A leucine in a loop near the start of the target chain stood out at this site, ringed by side chains from the starting binder. The target was SAP18, a histone deacetylase complex subunit from Cafeteria roenbergensis, and the binder was a 76-residue minibinder. Every structure and outcome here reflects how a predictive model saw the interface, and none came from an experiment.

Target sequence: MAAEPVDRLKVTPTLLRTFVWAGAADLTTSRYDRAPSRLPEGEVHLHVWSDATLRELAELVKAVCSSARQRAAVLHMSLAYPDRTGRFKLRAIGSPAAASAEEADSATLASVGYEAGDMLDVRVELVSGTPA

Starting binder: SKIEEISKELSPPPVVIGKGSPEEELFALKEIADKILKAIEKLFKDPEEKEKYKKAIEKSAEEQKKKIEELKKRLQ

Co-folded model of the target and the binder:
């Protein structure tokens, strides 16, 4: 995949429906495994370009979620998209730390296979032993 | 410093909390487009370049507006 940077002065960003929550990792998929008329709670709307990095997504989430701003927070990110049966599948794309600006956070939505219409799941975890 | 200024002016757009209606999404699109237009005004001094970039953003916003309106039809 040849990912060229987007000229952000010529293209408006697109909507990324994002669901921010905290809880046990094994509950992630079941939050979407409900009747087709319901999506999980915690919906926020991010407006992003496809060259947005996981770090940029983390900063957007931190802007609207106070628990995501804690130094000990890790933001586990997955793309959520329907399969051929209409059930949602979740695919992990990274887990940036709230406080980190590491090089691994530089993966982009395009580089992880984002397609228009995909949604983002963000599970906020407070990691023990990392005091604020 | 120009790179940092561009980054601050364009990134990230405001977040709309909650379930967005098509009307809320159209409003957010307008707010985002206005922010980009303001950044163009600040970053370019040549009127021809400003107009070129403004037209590109206006075209992109209009195309996105059509997509949001198509989604509205499918939900109703």
């Amino acid at each position: 995949m040849a990912a060229e940077p987007v000229d952000r002065l010529k293209v408006t960003p697109t909507l990324l429906r994002t669901f921010v929550w905290a809880g046990a990792a094994d509950l992630t998929t079941s939050r979407y495994d409900r009747a087709p008329s319901r999506l999980p709670e915690g919906e926020v709307h991010l407006h992003v370009w496809s060259d947005a990095t996981l770090r940029e997504l983390a900063e957007l989430v931190k802007a609207v979620c106070s628990s995501a701003r804690q130094r000990a927070a890790v933001l586990h990110m997955s793309l959520a998209y329907p399969d051929r049966t209409g059930r949602f599948k979740l695919r992990a794309i990274g887990s940036p730390a709230a406080a980190s600006a590491e090089e691994a956070d530089s993966a982009t939505l395009a580089s992880v296979g984002y397609e228009a219409g995909d949604m983002l799941d963000v599970r906020v975890e407070l990691v023990s032993g990392t005091p604020a | 410093s120009k790179i940092e200024e561009i980054s601050k002016e364009l990134s990230p757009p405001p977040v709309v909390i909650g379930k967005g209606s098509p009307e809320e999404e159209l409003f957010a699109l307008k707010e985002i487009a206005d922010k980009i237009l303001k950044a163009i005004e600040k970053l370019f001094k040549d009127p021809e370049e400003k107009e070129k970039y403004k037209k590109a953003i206006e075209k992109s916003a209009e195309e996105q507006k059509k997509k949001i309106e198509e989604l509205k039809k499918r939900l109703q």

That leucine was target Leu9. The binder's second and third helices lay against target residues 9 to 14, while its long loop paired backbones with target Glu43 and His45. Each mutant was built from, and judged against, the best design so far, called the incumbent.

The first mutant, Leu10Asp with Ile57Trp, was computed to be strongly unfavorable. Leu10, in the first helix, had grazed target Arg8 and Trp49, and Ile57, in the third, had rested on target residues 9 to 12. No reliable binding arrangement remained, perhaps because tryptophan was too bulky, though the new charge could also have contributed.

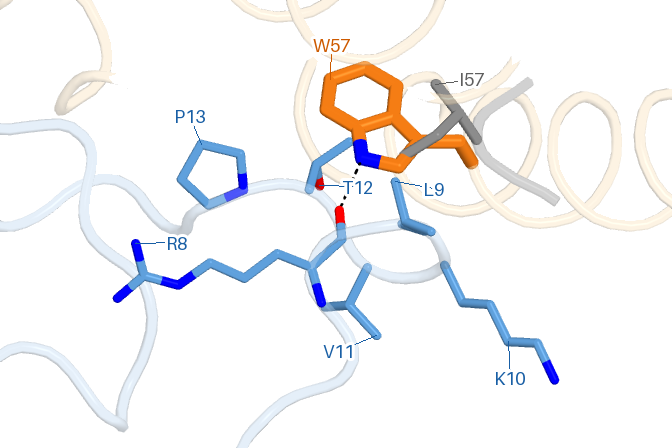
Ile57Trp beside target Arg8 to Pro13, with the old side chain gray, the new one orange and target residues blue. Only one of the repeated predictions is pictured each time, with dashes for its possible hydrogen bonds; a bond that most other predictions lack is treated as absent in the text.

With Ser11Thr and Ile17Phe, both in the long loop, computed binding went down, and the model could not place the binder with confidence. Ser11 had lacked a steady partner, whereas Ile17 had touched target Val44 and Val64, a patch possibly too tight for an aromatic ring.

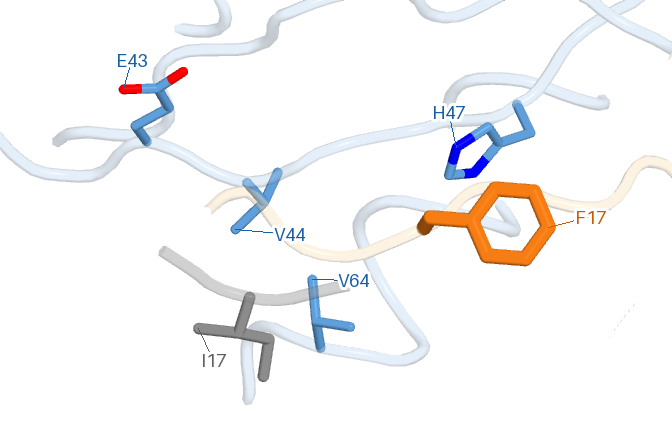
Ile17Phe laid onto the earlier pose, near target Glu43, Val44, His47 and Val64.

Ile3Arg with Ile17Val was predicted to stabilize the complex and became the incumbent. The smaller valine still reached target Val44 and Val64, while position 3, in the first helix, made no consistent contact either way. Binder Glu25 gained hydrogen bonds to target His45 and His47, suggesting a small reseating that could not be assigned to either replacement.

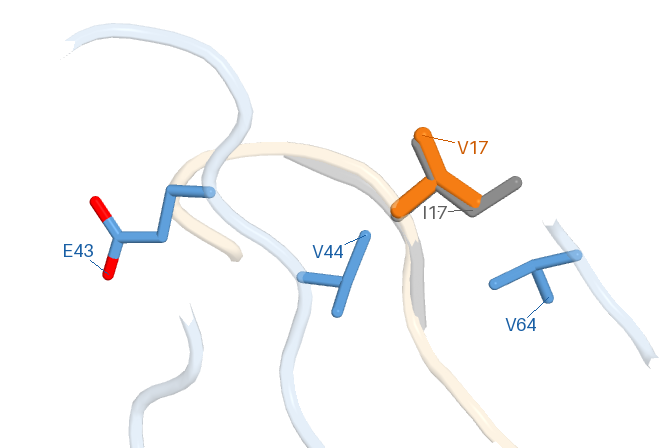
Ile17Val with target Glu43, Val44 and Val64.

Computed binding fell steeply for Pro12Leu with Ile57Asp, and the binder's placement became uncertain. Pro12, in the loop, had only brushed target Leu60. Aspartate at 57 probably buried a charge where isoleucine had covered target Lys10, Val11 and Thr12, although losing the proline may also have loosened the loop.

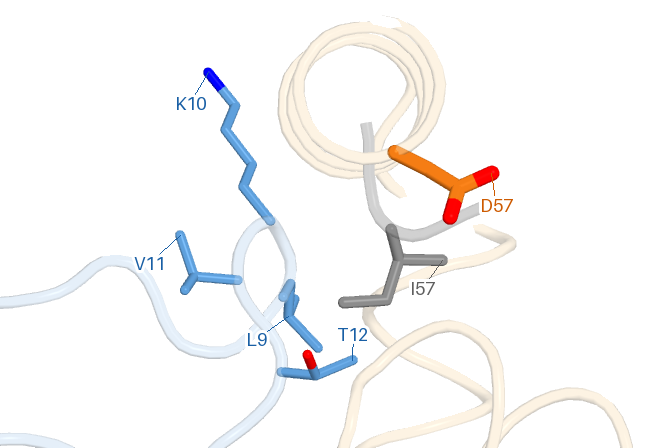
Ile57Asp laid onto the earlier pose, beside target Leu9 to Thr12.

Leu10Glu alone was computed to be unfavorable. Leucine had lain against target Arg8 and Trp49, but glutamate held neither. Despite some gains along the third helix, the binder's loop lost backbone hydrogen bonds to target Glu43 and His47. A nonpolar side chain at 10 seemed to help seat this end of the binder.

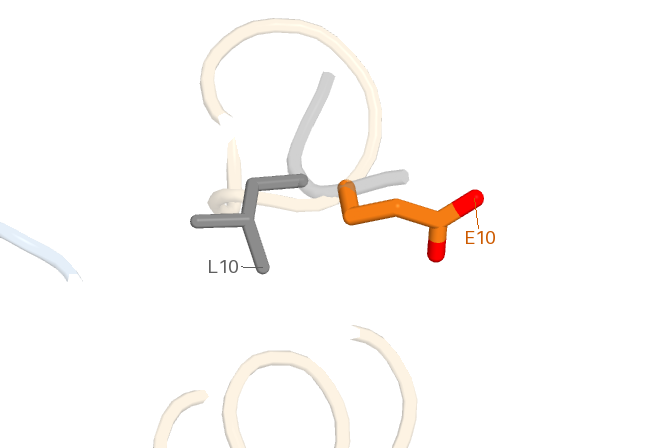
Leu10Glu, with the old binder laid onto the new pose and no target residue near enough to draw.

The pair Lys19Tyr and Glu25Gln was predicted to destabilize the complex. In the loop, Lys19 had contacted target Glu43 and His45, which tyrosine only skimmed. In the second helix, glutamine touched target Leu15 but dropped the hydrogen bonds to His45 and His47, perhaps being a weaker acceptor than glutamate. Binder Gly18 also lost its backbone pairing with target Glu43.

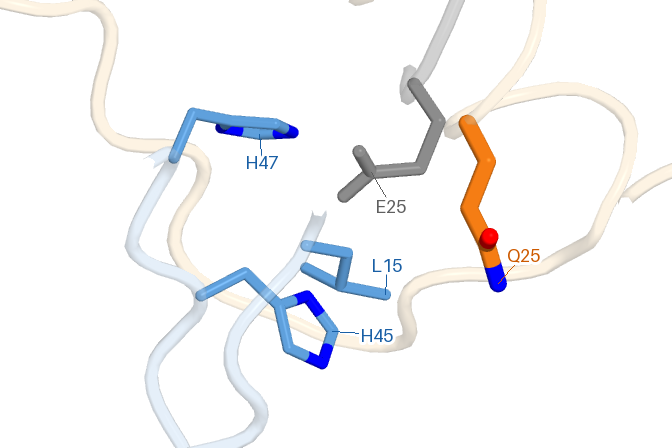
Glu25Gln with target Leu15, His45 and His47.

Gly20Thr with Tyr53Glu sent computed binding sharply down, leaving no trustworthy pose. Gly20, in the loop, had lightly touched target His45, and Tyr53, in the third helix, had covered target Leu9 and Lys10. Glutamate may have been repelled by nearby target Asp7, or threonine may have strained the loop.

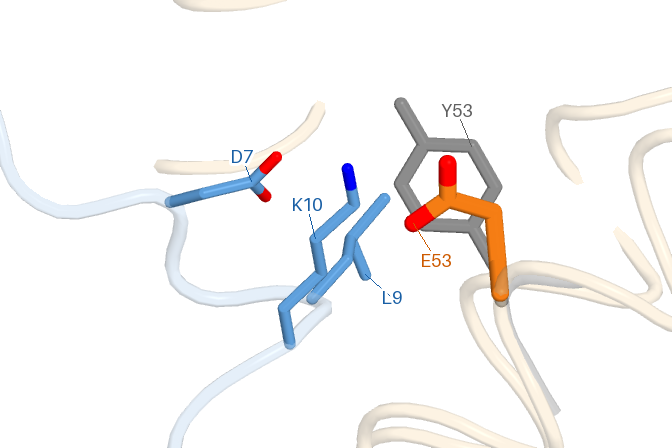
Tyr53Glu with target Asp7, Leu9 and Lys10.

Ile40Trp with Ser60His was computed to be highly unfavorable, again without a dependable pose. Ile40, in the second helix, had adjoined target Leu9. Ser60, in the third, had touched target Val11 and hydrogen-bonded to both the backbone and side chain of Thr12. Either large ring could have crowded this close fit.

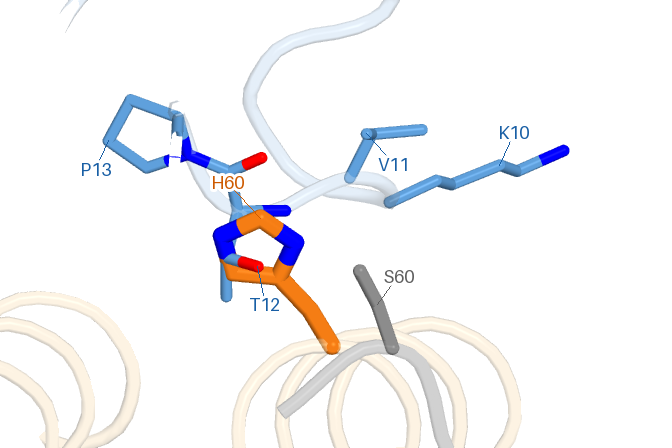
Ser60His laid onto the earlier pose, beside target Lys10 to Pro13.

For Val15Ile with Ile57Phe, computed binding dropped. At loop position 15, isoleucine kept target Leu60 and Val64 but lost Leu46. Phenylalanine added target Leu9 to the contacts at 57, yet binder Ile36 slipped off target Thr12. The extra bulk may have pushed the surfaces apart.

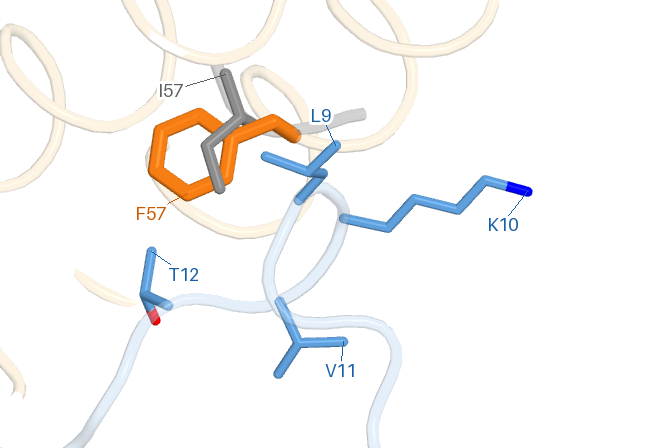
Ile57Phe with target Leu9 to Thr12.

Lys72Tyr, late in the third helix, was predicted to stabilize the complex greatly and became the incumbent. Lysine had lacked a steady partner, and tyrosine only grazed target His45. Binder Ile32, Ile57 and Leu71 gained target Trp49, Leu9 and Leu15, respectively, while other contacts lapsed, including hydrogen bonds to target His45 and His47. These shifts did not readily explain so large an effect.

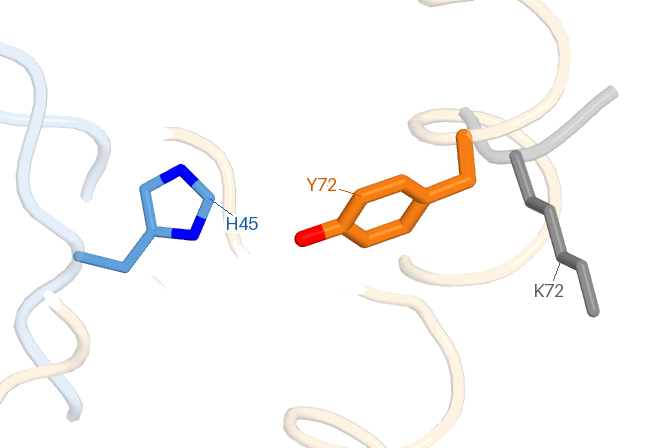
Lys72Tyr near target His45, with the old binder laid onto the new pose.

Pro12Met with Pro13His left computed binding about level, so the incumbent stayed. Methionine gave up the loop's contact from position 12 to target Leu60. Histidine kept position 13 against target His47, added a hydrogen bond to its backbone and reached Trp49. Gains and losses apparently balanced.

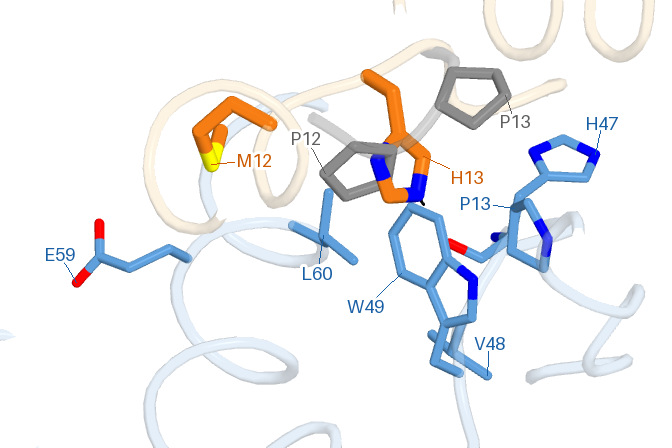
Pro13His and Pro12Met near target His47, Trp49 and Leu60.

Computed binding rose with Ala28Val and Tyr53Arg, and both were carried forward. In the second helix, valine settled against target His47, which alanine had scarcely reached. Arginine formed a salt bridge with target Asp7 and a hydrogen bond to the Leu9 backbone, despite lying near positive Lys10. This fitted the earlier suspicion about glutamate at 53, though valine may have shared the credit.

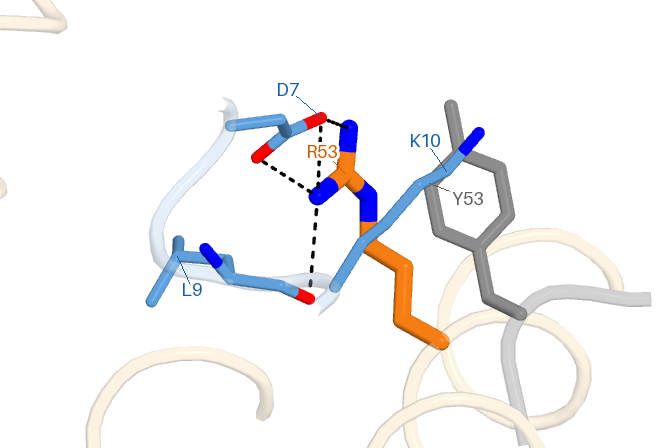
Tyr53Arg with target Asp7, Leu9 and Lys10.

Glu25Leu with Ile57Leu was predicted to destabilize the complex severely, and no credible pose emerged. Leucine at 25 could not supply glutamate's hydrogen bonds to target His45 and His47. At 57, its different branching may have fitted poorly against target Leu9, Lys10 and Val11. The two effects were not separated.

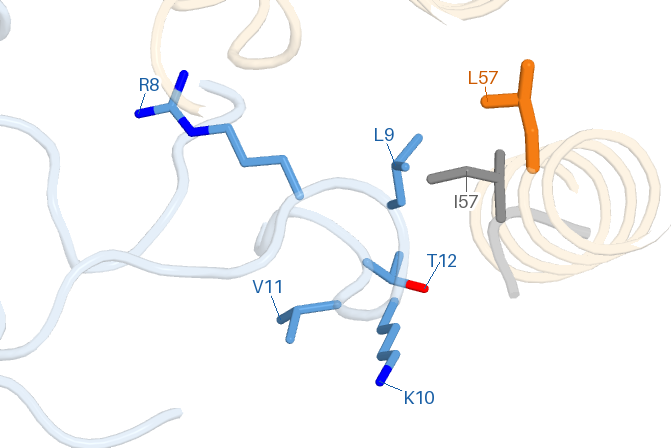
Ile57Leu beside target Arg8 to Thr12.

Ser7Arg with Ser11Gly was computed to be favorable and became the incumbent. Neither serine had held the target steadily, nor did the glycine. Arg7, in the first helix, formed a salt bridge with target Glu56, and binder Arg3 gained one with target Asp51. These pairings plausibly outweighed repulsion from target Arg8, perhaps aided by a more flexible loop.

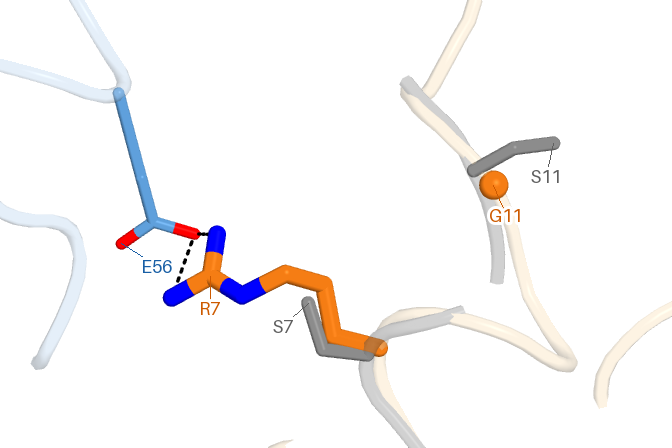
Ser7Arg and Ser11Gly, with target Glu56.

Lys19Arg with Ile36Gln was computed to be roughly neutral and was not kept. Arginine left target Glu43 and sat near the like-charged target Arg17. Glutamine, in the second helix, preserved contact with target Leu9 and Thr12 and added hydrogen bonds to the Arg8 and Val11 backbone. Binder Arg3 lost its salt bridge to target Asp51, possibly offsetting that gain.

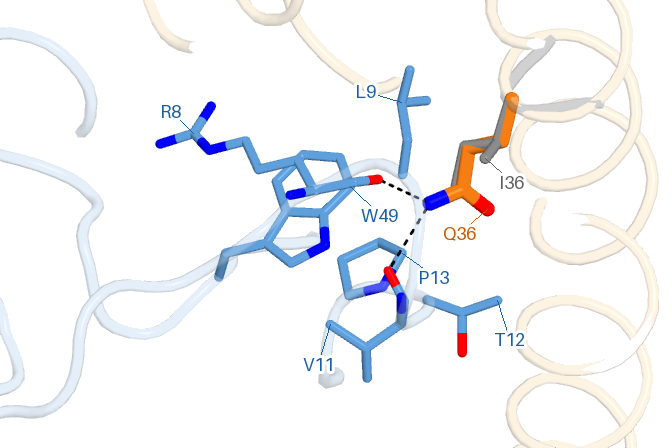
Ile36Gln with target Arg8, Leu9, Val11 and Thr12.

With Arg3Lys and Arg7Asn, computed binding hardly moved, and the incumbent stood. Lysine kept the salt bridge to target Asp51, and asparagine hydrogen-bonded to target Arg8. Losing the bridges to target Glu56 may have been compensated by relieving repulsion from Arg8.

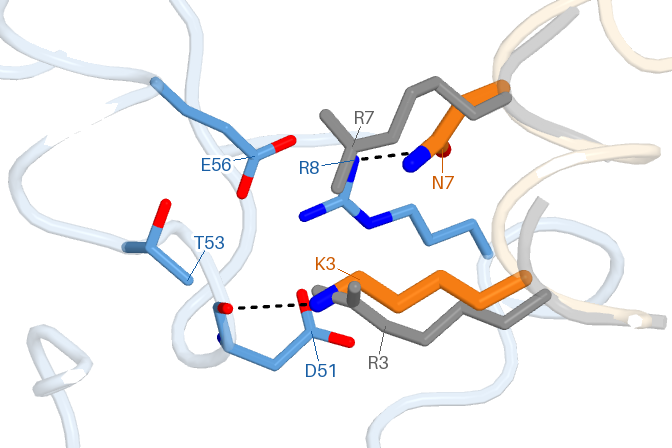
Arg3Lys and Arg7Asn with target Arg8, Asp51, Thr53 and Glu56.

The best design overall carried Ile3Arg, Ser7Arg, Ser11Gly, Ile17Val, Ala28Val, Tyr53Arg and Lys72Tyr. Its interface was confidently modelled, and its computed binding was far above that of the start.

Final binder: SKREEIRKELGPPPVVVGKGSPEEELFVLKEIADKILKAIEKLFKDPEEKEKRKKAIEKSAEEQKKKIEELYKRLQ

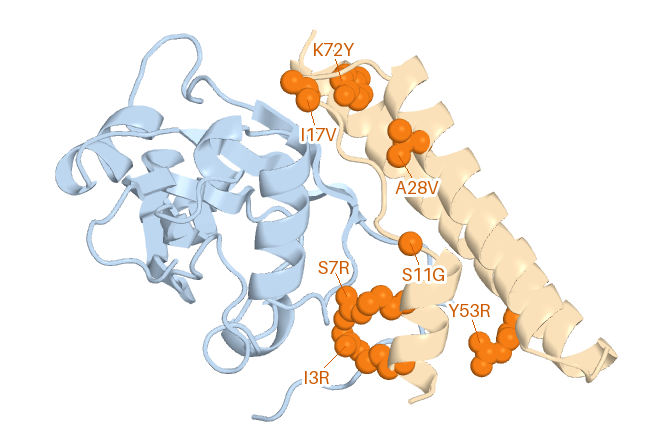
The final complex, with the target pale blue, the binder pale orange and side chains that differ from the start as orange spheres.

The predictions favored a binder that fitted closely around target Leu9 to Thr12, using isoleucine at 57 and a small hydrogen-bonding serine at 60. They favored a loop pairing backbones with target Glu43 to His47, with compact valines at 15 and 17 facing target Val64. Around target His45 and His47 they preferred glutamate at 25, valine at 28 and tyrosine at 72. Leucine at 10 suited target Trp49, while positive side chains at 53 and in the first helix suited target Asp7, Asp51 and Glu56.

They disfavored acidic residues at binder positions 10, 53 and 57, large rings at 17, 40, 57 and 60, and loss of the carboxylate at 25. Only Leu10Glu and Lys72Tyr were tested alone, so the other preferences remained inferences from paired replacements.